The target was the metazoan NTF2-related export protein.

Target sequence: MAAKSGEMRETIEQAAQAGERFSELYYQTFDKSRHKMSKFYSANATVLWNGNVVKGEPDKLMDFFTNLPSSQHTLHSLDCQPVTDQAIPGHKTILVIAEGSVKYDGHKVENFSQNFLLTVEGTVWKVASDCFRYIE

Starting binder sequence: GIIIIPVLVINGRYYKPKDIFVFRLLIIEFDENGKILSTEVYLIVEEPNLTREEKVKKLKELSKKVQ

Modelled complex:
């Protein structure tokens, strides 16, 4: 059982790069091209918003997103890590933990924490799970 | 069912990162078909400026507590 520190480091670096690119595009799209948001999600994605299930069907998910006011997200912290073996058997999975603040039109700035499980579908990372919460 | 996955995450893509140790628990609830019902992430430890050796020791210590 030889140490695989070099391979593990490369895997961690790849997850960080994927998570950074995903997060940059995700929030930019959310703020500037809201109508494209369903494209980030796998067909059977689980989406929770402040503990409430948002139906993952593409039409319902888009309804949810487009009914939210215009927004500006600011990230304060982003953590990305591969999650192997146990999360989704047979799939490469990346955990992305984003914390920041969001300003919706007509509302005060709110702090949030959001976690994503990303999986690969073909050559594209898709959201399999998305849990968003306002925090103090 | 429920699974609990210990998670070590390197922080800092959107602020100036320090090499910090962050230990979290990822808790996944799923149904009998394997569909994810929820994911929760809990912060257990955040300590900046640990050496690699210190991080390994801390991880072993925390892993005993989670078991």

All structures and outcomes below were predicted computationally, and none was checked by experiment.

## Design 1

Here Arg24 to Lys and Arg52 to Glu lowered predicted binding relative to the starting design, the first incumbent. Arg24, on binder strand 2, had formed a salt bridge with target Asp79 and lain against Ile97, while Arg52, in the binder's helix, had no steady partner. The variant could not be placed confidently. Lysine may have lacked arginine's reach, but neither edit was tested alone.

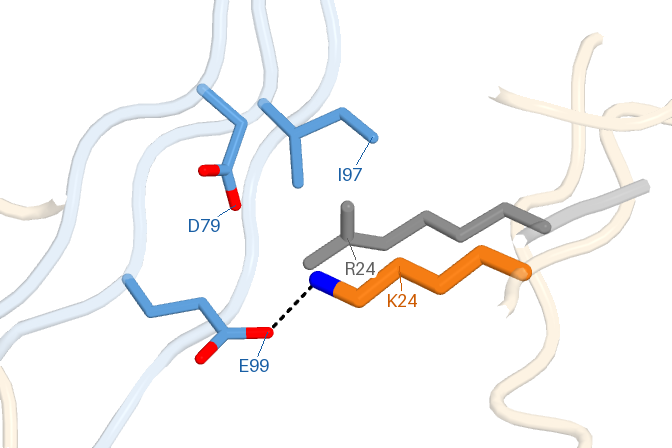
Binder Arg24 to Lys near target Asp79, Ile97 and Glu99, with the old side chain gray, the new one orange and target residues blue. The close-ups each come from a single predicted structure, whose polar contacts are dashed; the text goes by what most predictions agree on, which may be fewer bonds.

## Design 2

Swapping Ile5 to Thr and Lys35 to Ser left a binder predicted to be weaker. Ile5, on binder strand 1, had rested on target Val83, Gln86 and Ala87, and binder loop residue Lys35 had hydrogen-bonded to the target's Asn44 backbone. The shorter side chains may have fallen short of these partners, though no reliable pose emerged to show it.

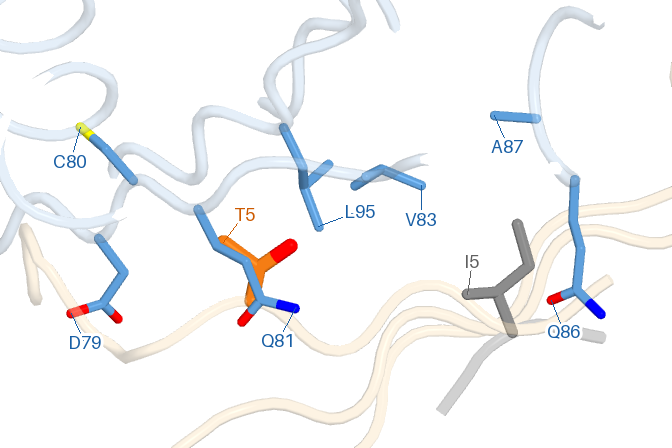
Binder Ile5 to Thr, laid onto the incumbent's pose, near target Val83, Gln86 and Ala87.

## Design 3

For Tyr14 to Asn with Val41 to His, predicted affinity was severely compromised. Binder loop residue Tyr14 had covered target Leu75 and Leu78, and Val41, on binder strand 3, had met target Ile97 and Asn115. Both edits put more polar groups opposite hydrophobic residues, a plausible cost, but the new contacts were uncertain.

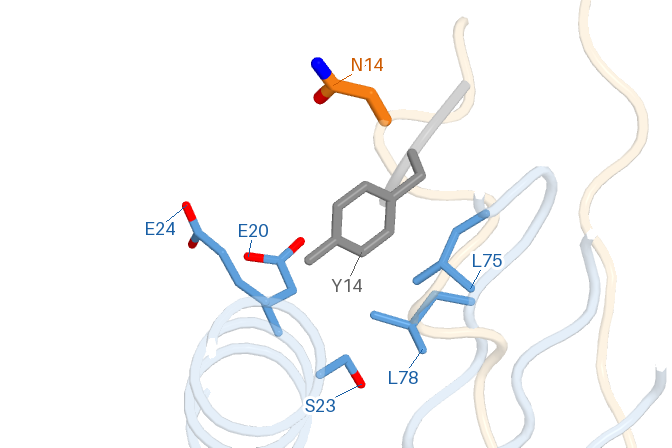
Binder Tyr14 to Asn, laid onto the incumbent's pose, near target Leu75 and Leu78.

## Design 4

Here Asn11 to His and Arg24 to Asp sharply lowered predicted binding. Binder loop residue Asn11 had only grazed target Leu78 and Asp79. The likelier cause was the charge reversal at binder position 24, which replaced the salt bridge partner of target Asp79 with another acid. Without a trustworthy pose or separate edits, that remained an inference.

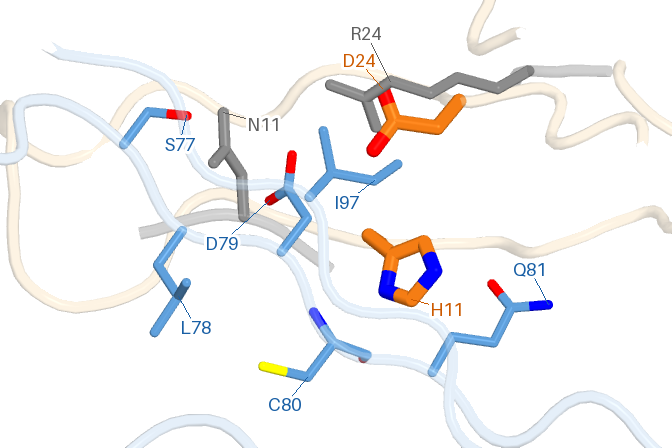
Binder Asn11 to His and Arg24 to Asp, laid onto the incumbent's pose, near target Leu78, Asp79 and Ile97.

## Design 5

Swapping Arg13 to Met left a binder predicted to be about equally good, and the incumbent stayed. Both side chains at this loop position lay against target Glu20 and Leu78, and the variant added a backbone hydrogen bond to Leu78. A long side chain seemed sufficient here, with or without charge.

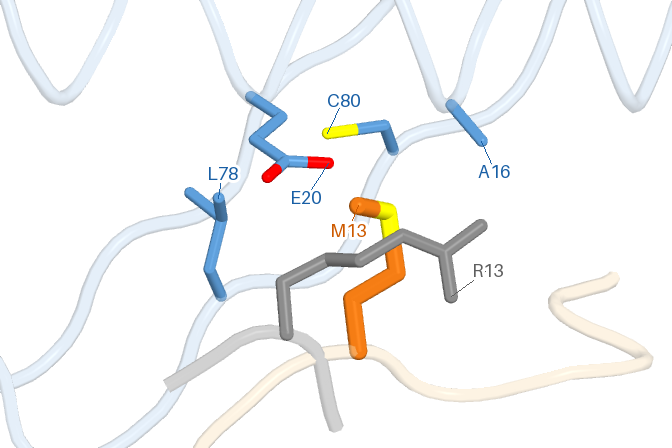
Binder Arg13 to Met near target Glu20 and Leu78.

## Design 6

For Ile5 to Met, predicted affinity was compromised. The binder's isoleucine had fitted against target Val83, Gln86 and Ala87, whereas the variant's placement was uncertain. Because methionine is also hydrophobic, the result suggested that this patch preferred isoleucine's compact, branched shape.

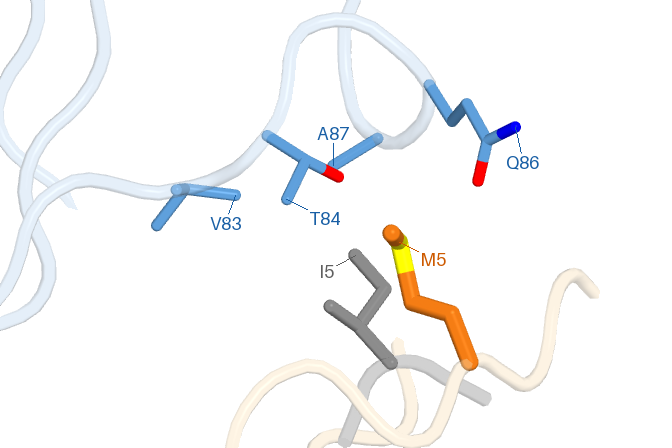
Binder Ile5 to Met near target Val83, Gln86 and Ala87.

## Design 7

Here Leu8 to Pro and Glu40 to Gln lowered predicted binding. Leu8, on binder strand 1, had only brushed target Gln81, while Glu40, on binder strand 3, had formed a salt bridge with target Arg133. Proline can disrupt a strand and glutamine has no charge, so either edit could have contributed. No dependable pose was found.

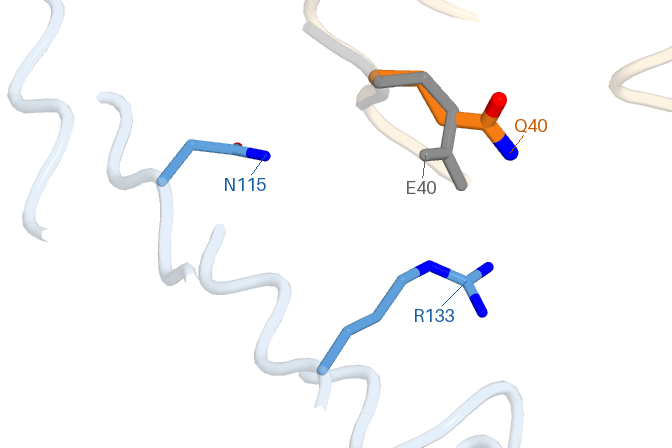
Binder Glu40 to Gln near target Asn115 and Arg133.

## Design 8

Swapping Arg52 to Asp and Lys55 to Ala gave a binder predicted to be far stronger, which became the incumbent. Neither of these binder helix positions had steadily touched the target. Now Asp52 formed a salt bridge with target Arg9 and lay against Ser5 and Met8, while binder Ala55 skimmed target Met8. Binder Ile10 also reached target Arg9 and Ile12, and binder Phe21 met target Met8, although binder Val7 left target Leu95.

Removing positive charge near target Arg9 plausibly let the binder settle against that target helix, but the credit could not be divided between the edits. An acid at binder position 52 had not sufficed in design 1, where Glu came with Lys24 and Lys55.

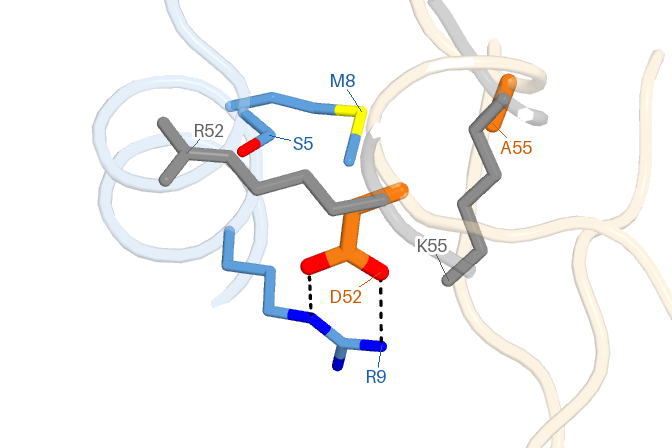
Binder Arg52 to Asp and Lys55 to Ala near target Ser5, Met8 and Arg9, with the old binder laid onto the new pose.

## Design 9

For Ser38 to His, predicted affinity was compromised. Serine, on binder strand 3, had scarcely reached target Leu48, and histidine made fuller contact with it. The contacts did not explain the loss.

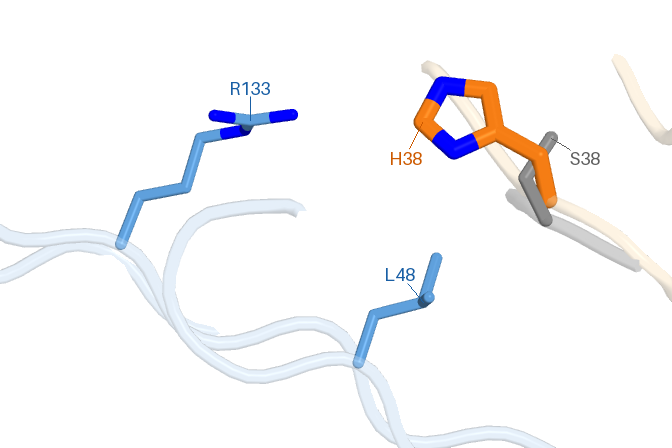
Binder Ser38 to His near target Leu48 and Arg133.

## Design 10

Here Ile5 to Lys and Val56 to Ile lowered predicted binding. Binder helix position 56 still met target Ser5 and Met8, but binder Lys5 found no steady partner, perhaps because its charge suited the target's Val83 and Ala87 poorly. The pose shifted: binder Ile3, Val7 and Val9 left target Gln86, Gln81 and Asp79, respectively. New contacts, including a salt bridge from binder Arg13 to target Asp79, apparently did not compensate.

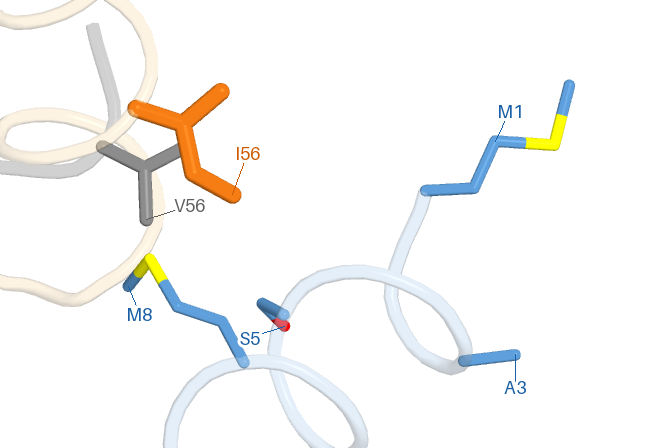
Binder Val56 to Ile near target Ser5 and Met8.

## Design 11

Swapping Leu8 to Val and Val22 to Lys gave a binder predicted to be stronger, and both edits were carried forward. On binder strand 2, Val22 had no regular partner, whereas Lys22 formed a salt bridge with target Asp79. Binder Val8 touched target Met8 and Ile12 more lightly than leucine had, and binder Tyr14, Phe21 and Val41 each lost some packing. The new charge pair was the likelier benefit, though it was not isolated.

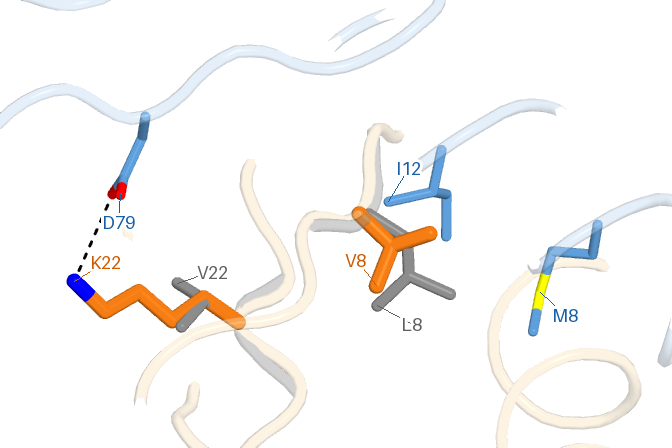
Binder Leu8 to Val and Val22 to Lys near target Met8, Ile12 and Asp79.

## Design 12

For Val8 to Ser with Ile28 to Met, predicted affinity was compromised. Binder position 8 stayed marginal, while Met28, on strand 2, kept target Ala87 and added Leu117. Despite other gains, binder Ile10 lost target Arg9, and binder Glu53 and Val56 lost target Ser5. A looser hold on that target helix, or serine's weaker preference for strands, may have been responsible.

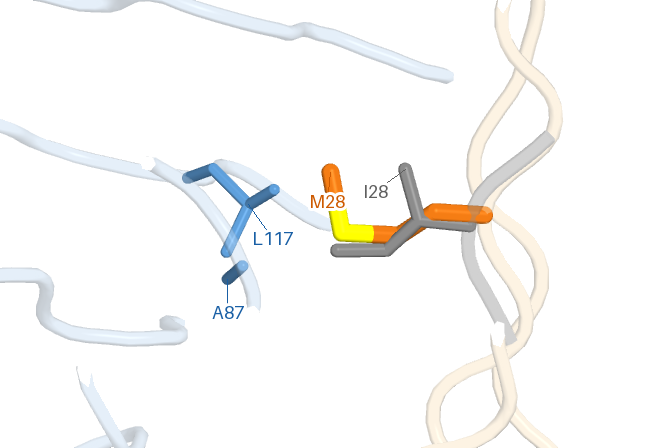
Binder Ile28 to Met near target Ala87 and Leu117.

## Design 13

Here Tyr15 to Asp raised predicted binding, and this design became the incumbent. The binder's loop tyrosine no longer had a steady contact, and the aspartate sat near target Asp79, a normally unfavorable pairing of like charges. The benefit may have been indirect, since binder Arg13 gained packing against target Glu20 and Leu78 and a backbone hydrogen bond with Leu78.

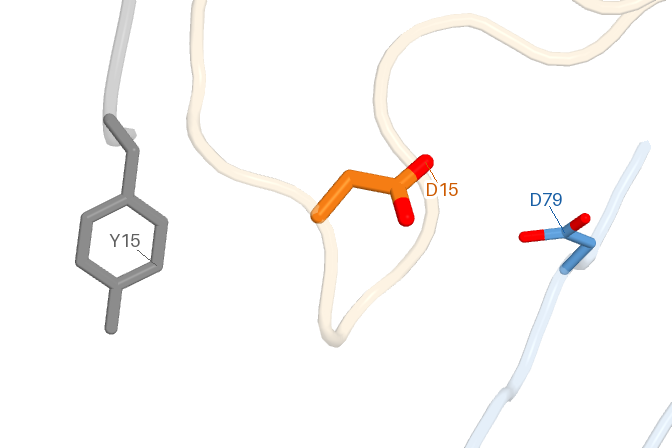
Binder Tyr15 to Asp near target Asp79, with the old binder laid onto the new pose.

## Design 14

Swapping Gly12 to Tyr left a binder predicted to be weaker. The glycine had lightly touched target Leu78 and Asp79. Tyrosine hydrogen-bonded to target Glu13 instead, but binder Arg13 lost its hold on target Glu20 and Leu78, including the backbone bond. Glycine's flexibility may have helped seat this loop.

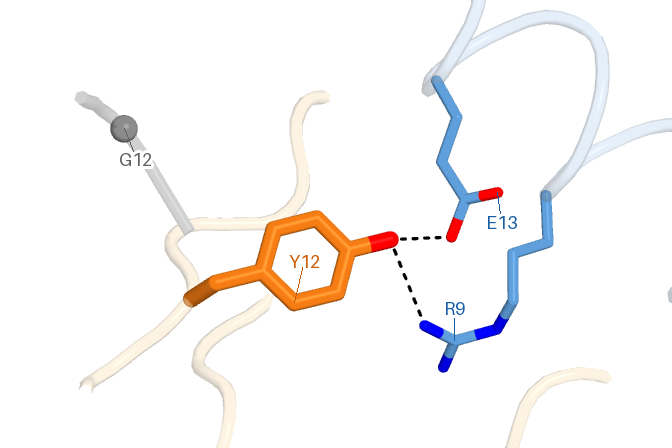
Binder Gly12 to Tyr near target Arg9 and Glu13, with the old binder laid onto the new pose.

## Design 15

For Lys35 to Phe with Ile36 to Ser, predicted affinity was severely compromised. Binder loop residue Ile36 had nestled among target Thr46, Ile88 and Ser129, its backbone bonded to Thr46. Serine offered little to fill that space, and phenylalanine's side chain could not replace lysine's hydrogen bond to target Asn44. Either loss could have mattered, and the variant's pose was unresolved.

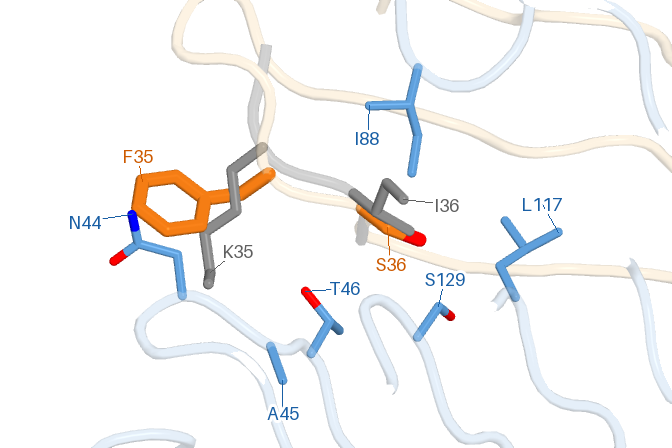
Binder Lys35 to Phe and Ile36 to Ser, laid onto the incumbent's pose, near target Asn44, Thr46, Ile88 and Ser129.

## Design 16

Here Asp19 to Asn lowered predicted binding. The binder's loop aspartate had formed a salt bridge with target Arg9, which asparagine only grazed, and binder Ile36 also lost its packing against target Thr46. Because this lone edit kept nearly the same shape, it pointed to the value of the negative charge.

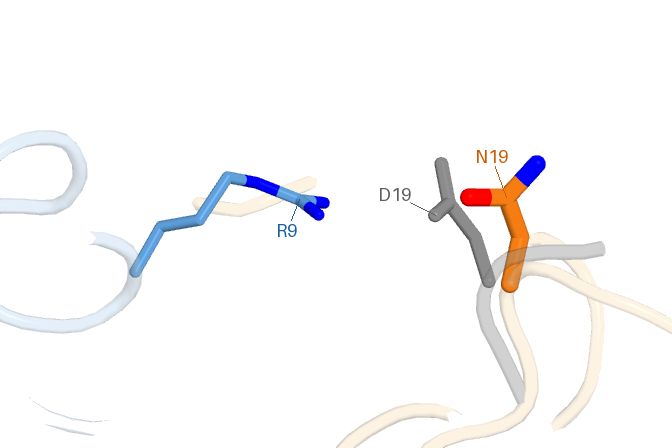
Binder Asp19 to Asn near target Arg9.

## Design 17

Swapping Tyr14 to Ala and Leu26 to Tyr left a binder predicted to be far weaker. Binder Tyr14 had spanned target Leu75 through Leu78, and Leu26, on binder strand 2, had sat on target Val83 and Leu95. The variant had no reliable placement. Alanine probably gave up the ring's broad contact, while the new tyrosine may have crowded a hydrophobic site.

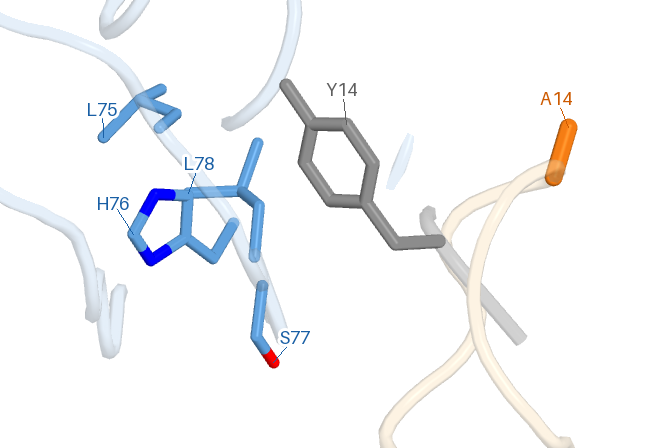
Binder Tyr14 to Ala near target Leu75, His76, Ser77 and Leu78.

## Design 18

For Ile36 to Thr with Val56 to Trp, predicted affinity was severely compromised. Binder Thr36 kept the backbone hydrogen bond to target Thr46 but lost the packing against Thr46, Ile88 and Ser129. Binder Trp56 kept target Met8 and lost Ser5. Together with design 15, this suggested that binder position 36 needed hydrophobic bulk, though neither design isolated it.

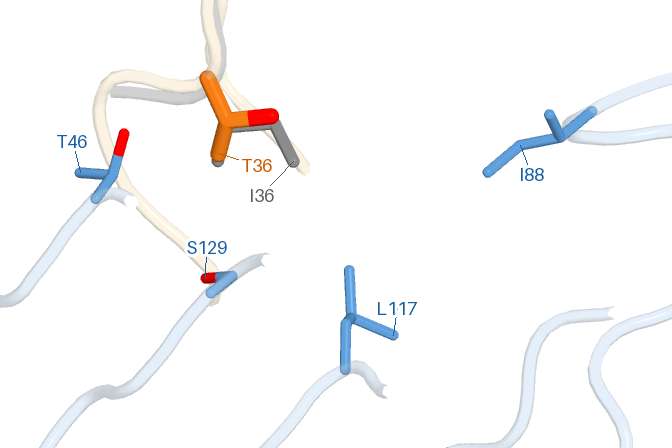
Binder Ile36 to Thr near target Thr46, Ile88 and Ser129.

## Design 19

Here Ile5 to Thr and Asp52 to Thr lowered predicted binding. Binder Thr5 held target Ala87 but lost Val83 and Gln86, and binder Thr52 replaced the salt bridge to target Arg9 with a hydrogen bond. Among other shifts, binder Ile28 left target Ala87 and binder Ile36 left target Ile88. Hydrogen bonds gained elsewhere apparently did not offset the lost packing and charge.

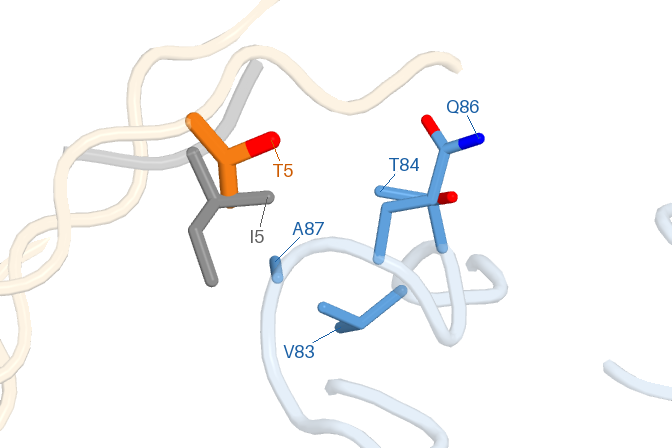
Binder Ile5 to Thr near target Val83, Gln86 and Ala87.

## What the predictions favored

Design 13 was the best overall and was predicted to bind far better than the start. It carried Leu8 to Val, Tyr15 to Asp, Val22 to Lys, Arg52 to Asp and Lys55 to Ala.

Final binder sequence: GIIIIPVVVINGRYDKPKDIFKFRLLIIEFDENGKILSTEVYLIVEEPNLTDEEAVKKLKELSKKVQ

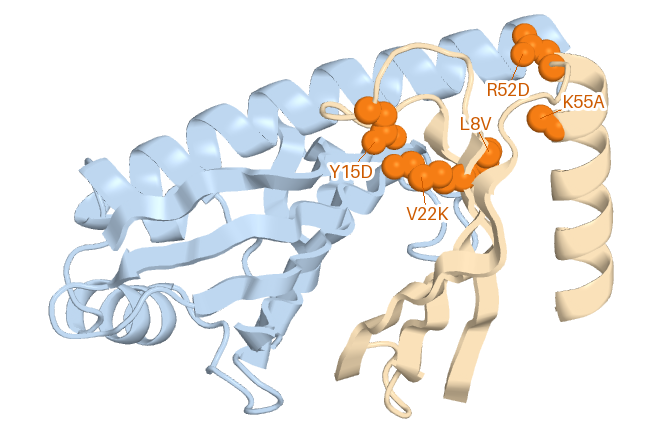
The final complex, with the target pale blue, the binder pale orange and side chains that differ from the start as orange spheres.

The predictions favored medium-sized aliphatic side chains across the target's hydrophobic surface. Binder Ile5, Leu26 and Ile28 covered target Val83, Ala87 and Leu95, binder Ile36 met target Ile88, and binder Val41 met target Leu95 and Ile97. Along target Leu75 through Leu78, the preferred binder loop had glycine at 12, a long side chain at 13, tyrosine at 14 and, probably for indirect reasons, aspartate at 15. Binder Lys35 and Thr39 supplied hydrogen bonds to target Asn44 and Asn115.

They also favored complementary charge: basic binder residues at 22 and 24 for target Asp79, and acidic ones at 19 and 52 for target Arg9, with the binder's small Ala55 and Val56 against target Met8. Among these charge pairs, only that of binder Asp19 was tested by a single edit.

The predictions argued against methionine at binder position 5, tyrosine at 12, asparagine at 19 and histidine at 38, even where a new contact appeared. Less certainly, because the edits came in pairs, they argued against polar replacements at 5, 36 and 41, a smaller residue at 14, an acid at 24, large aromatics at 26 and 56, and positive charge at 52 and 55.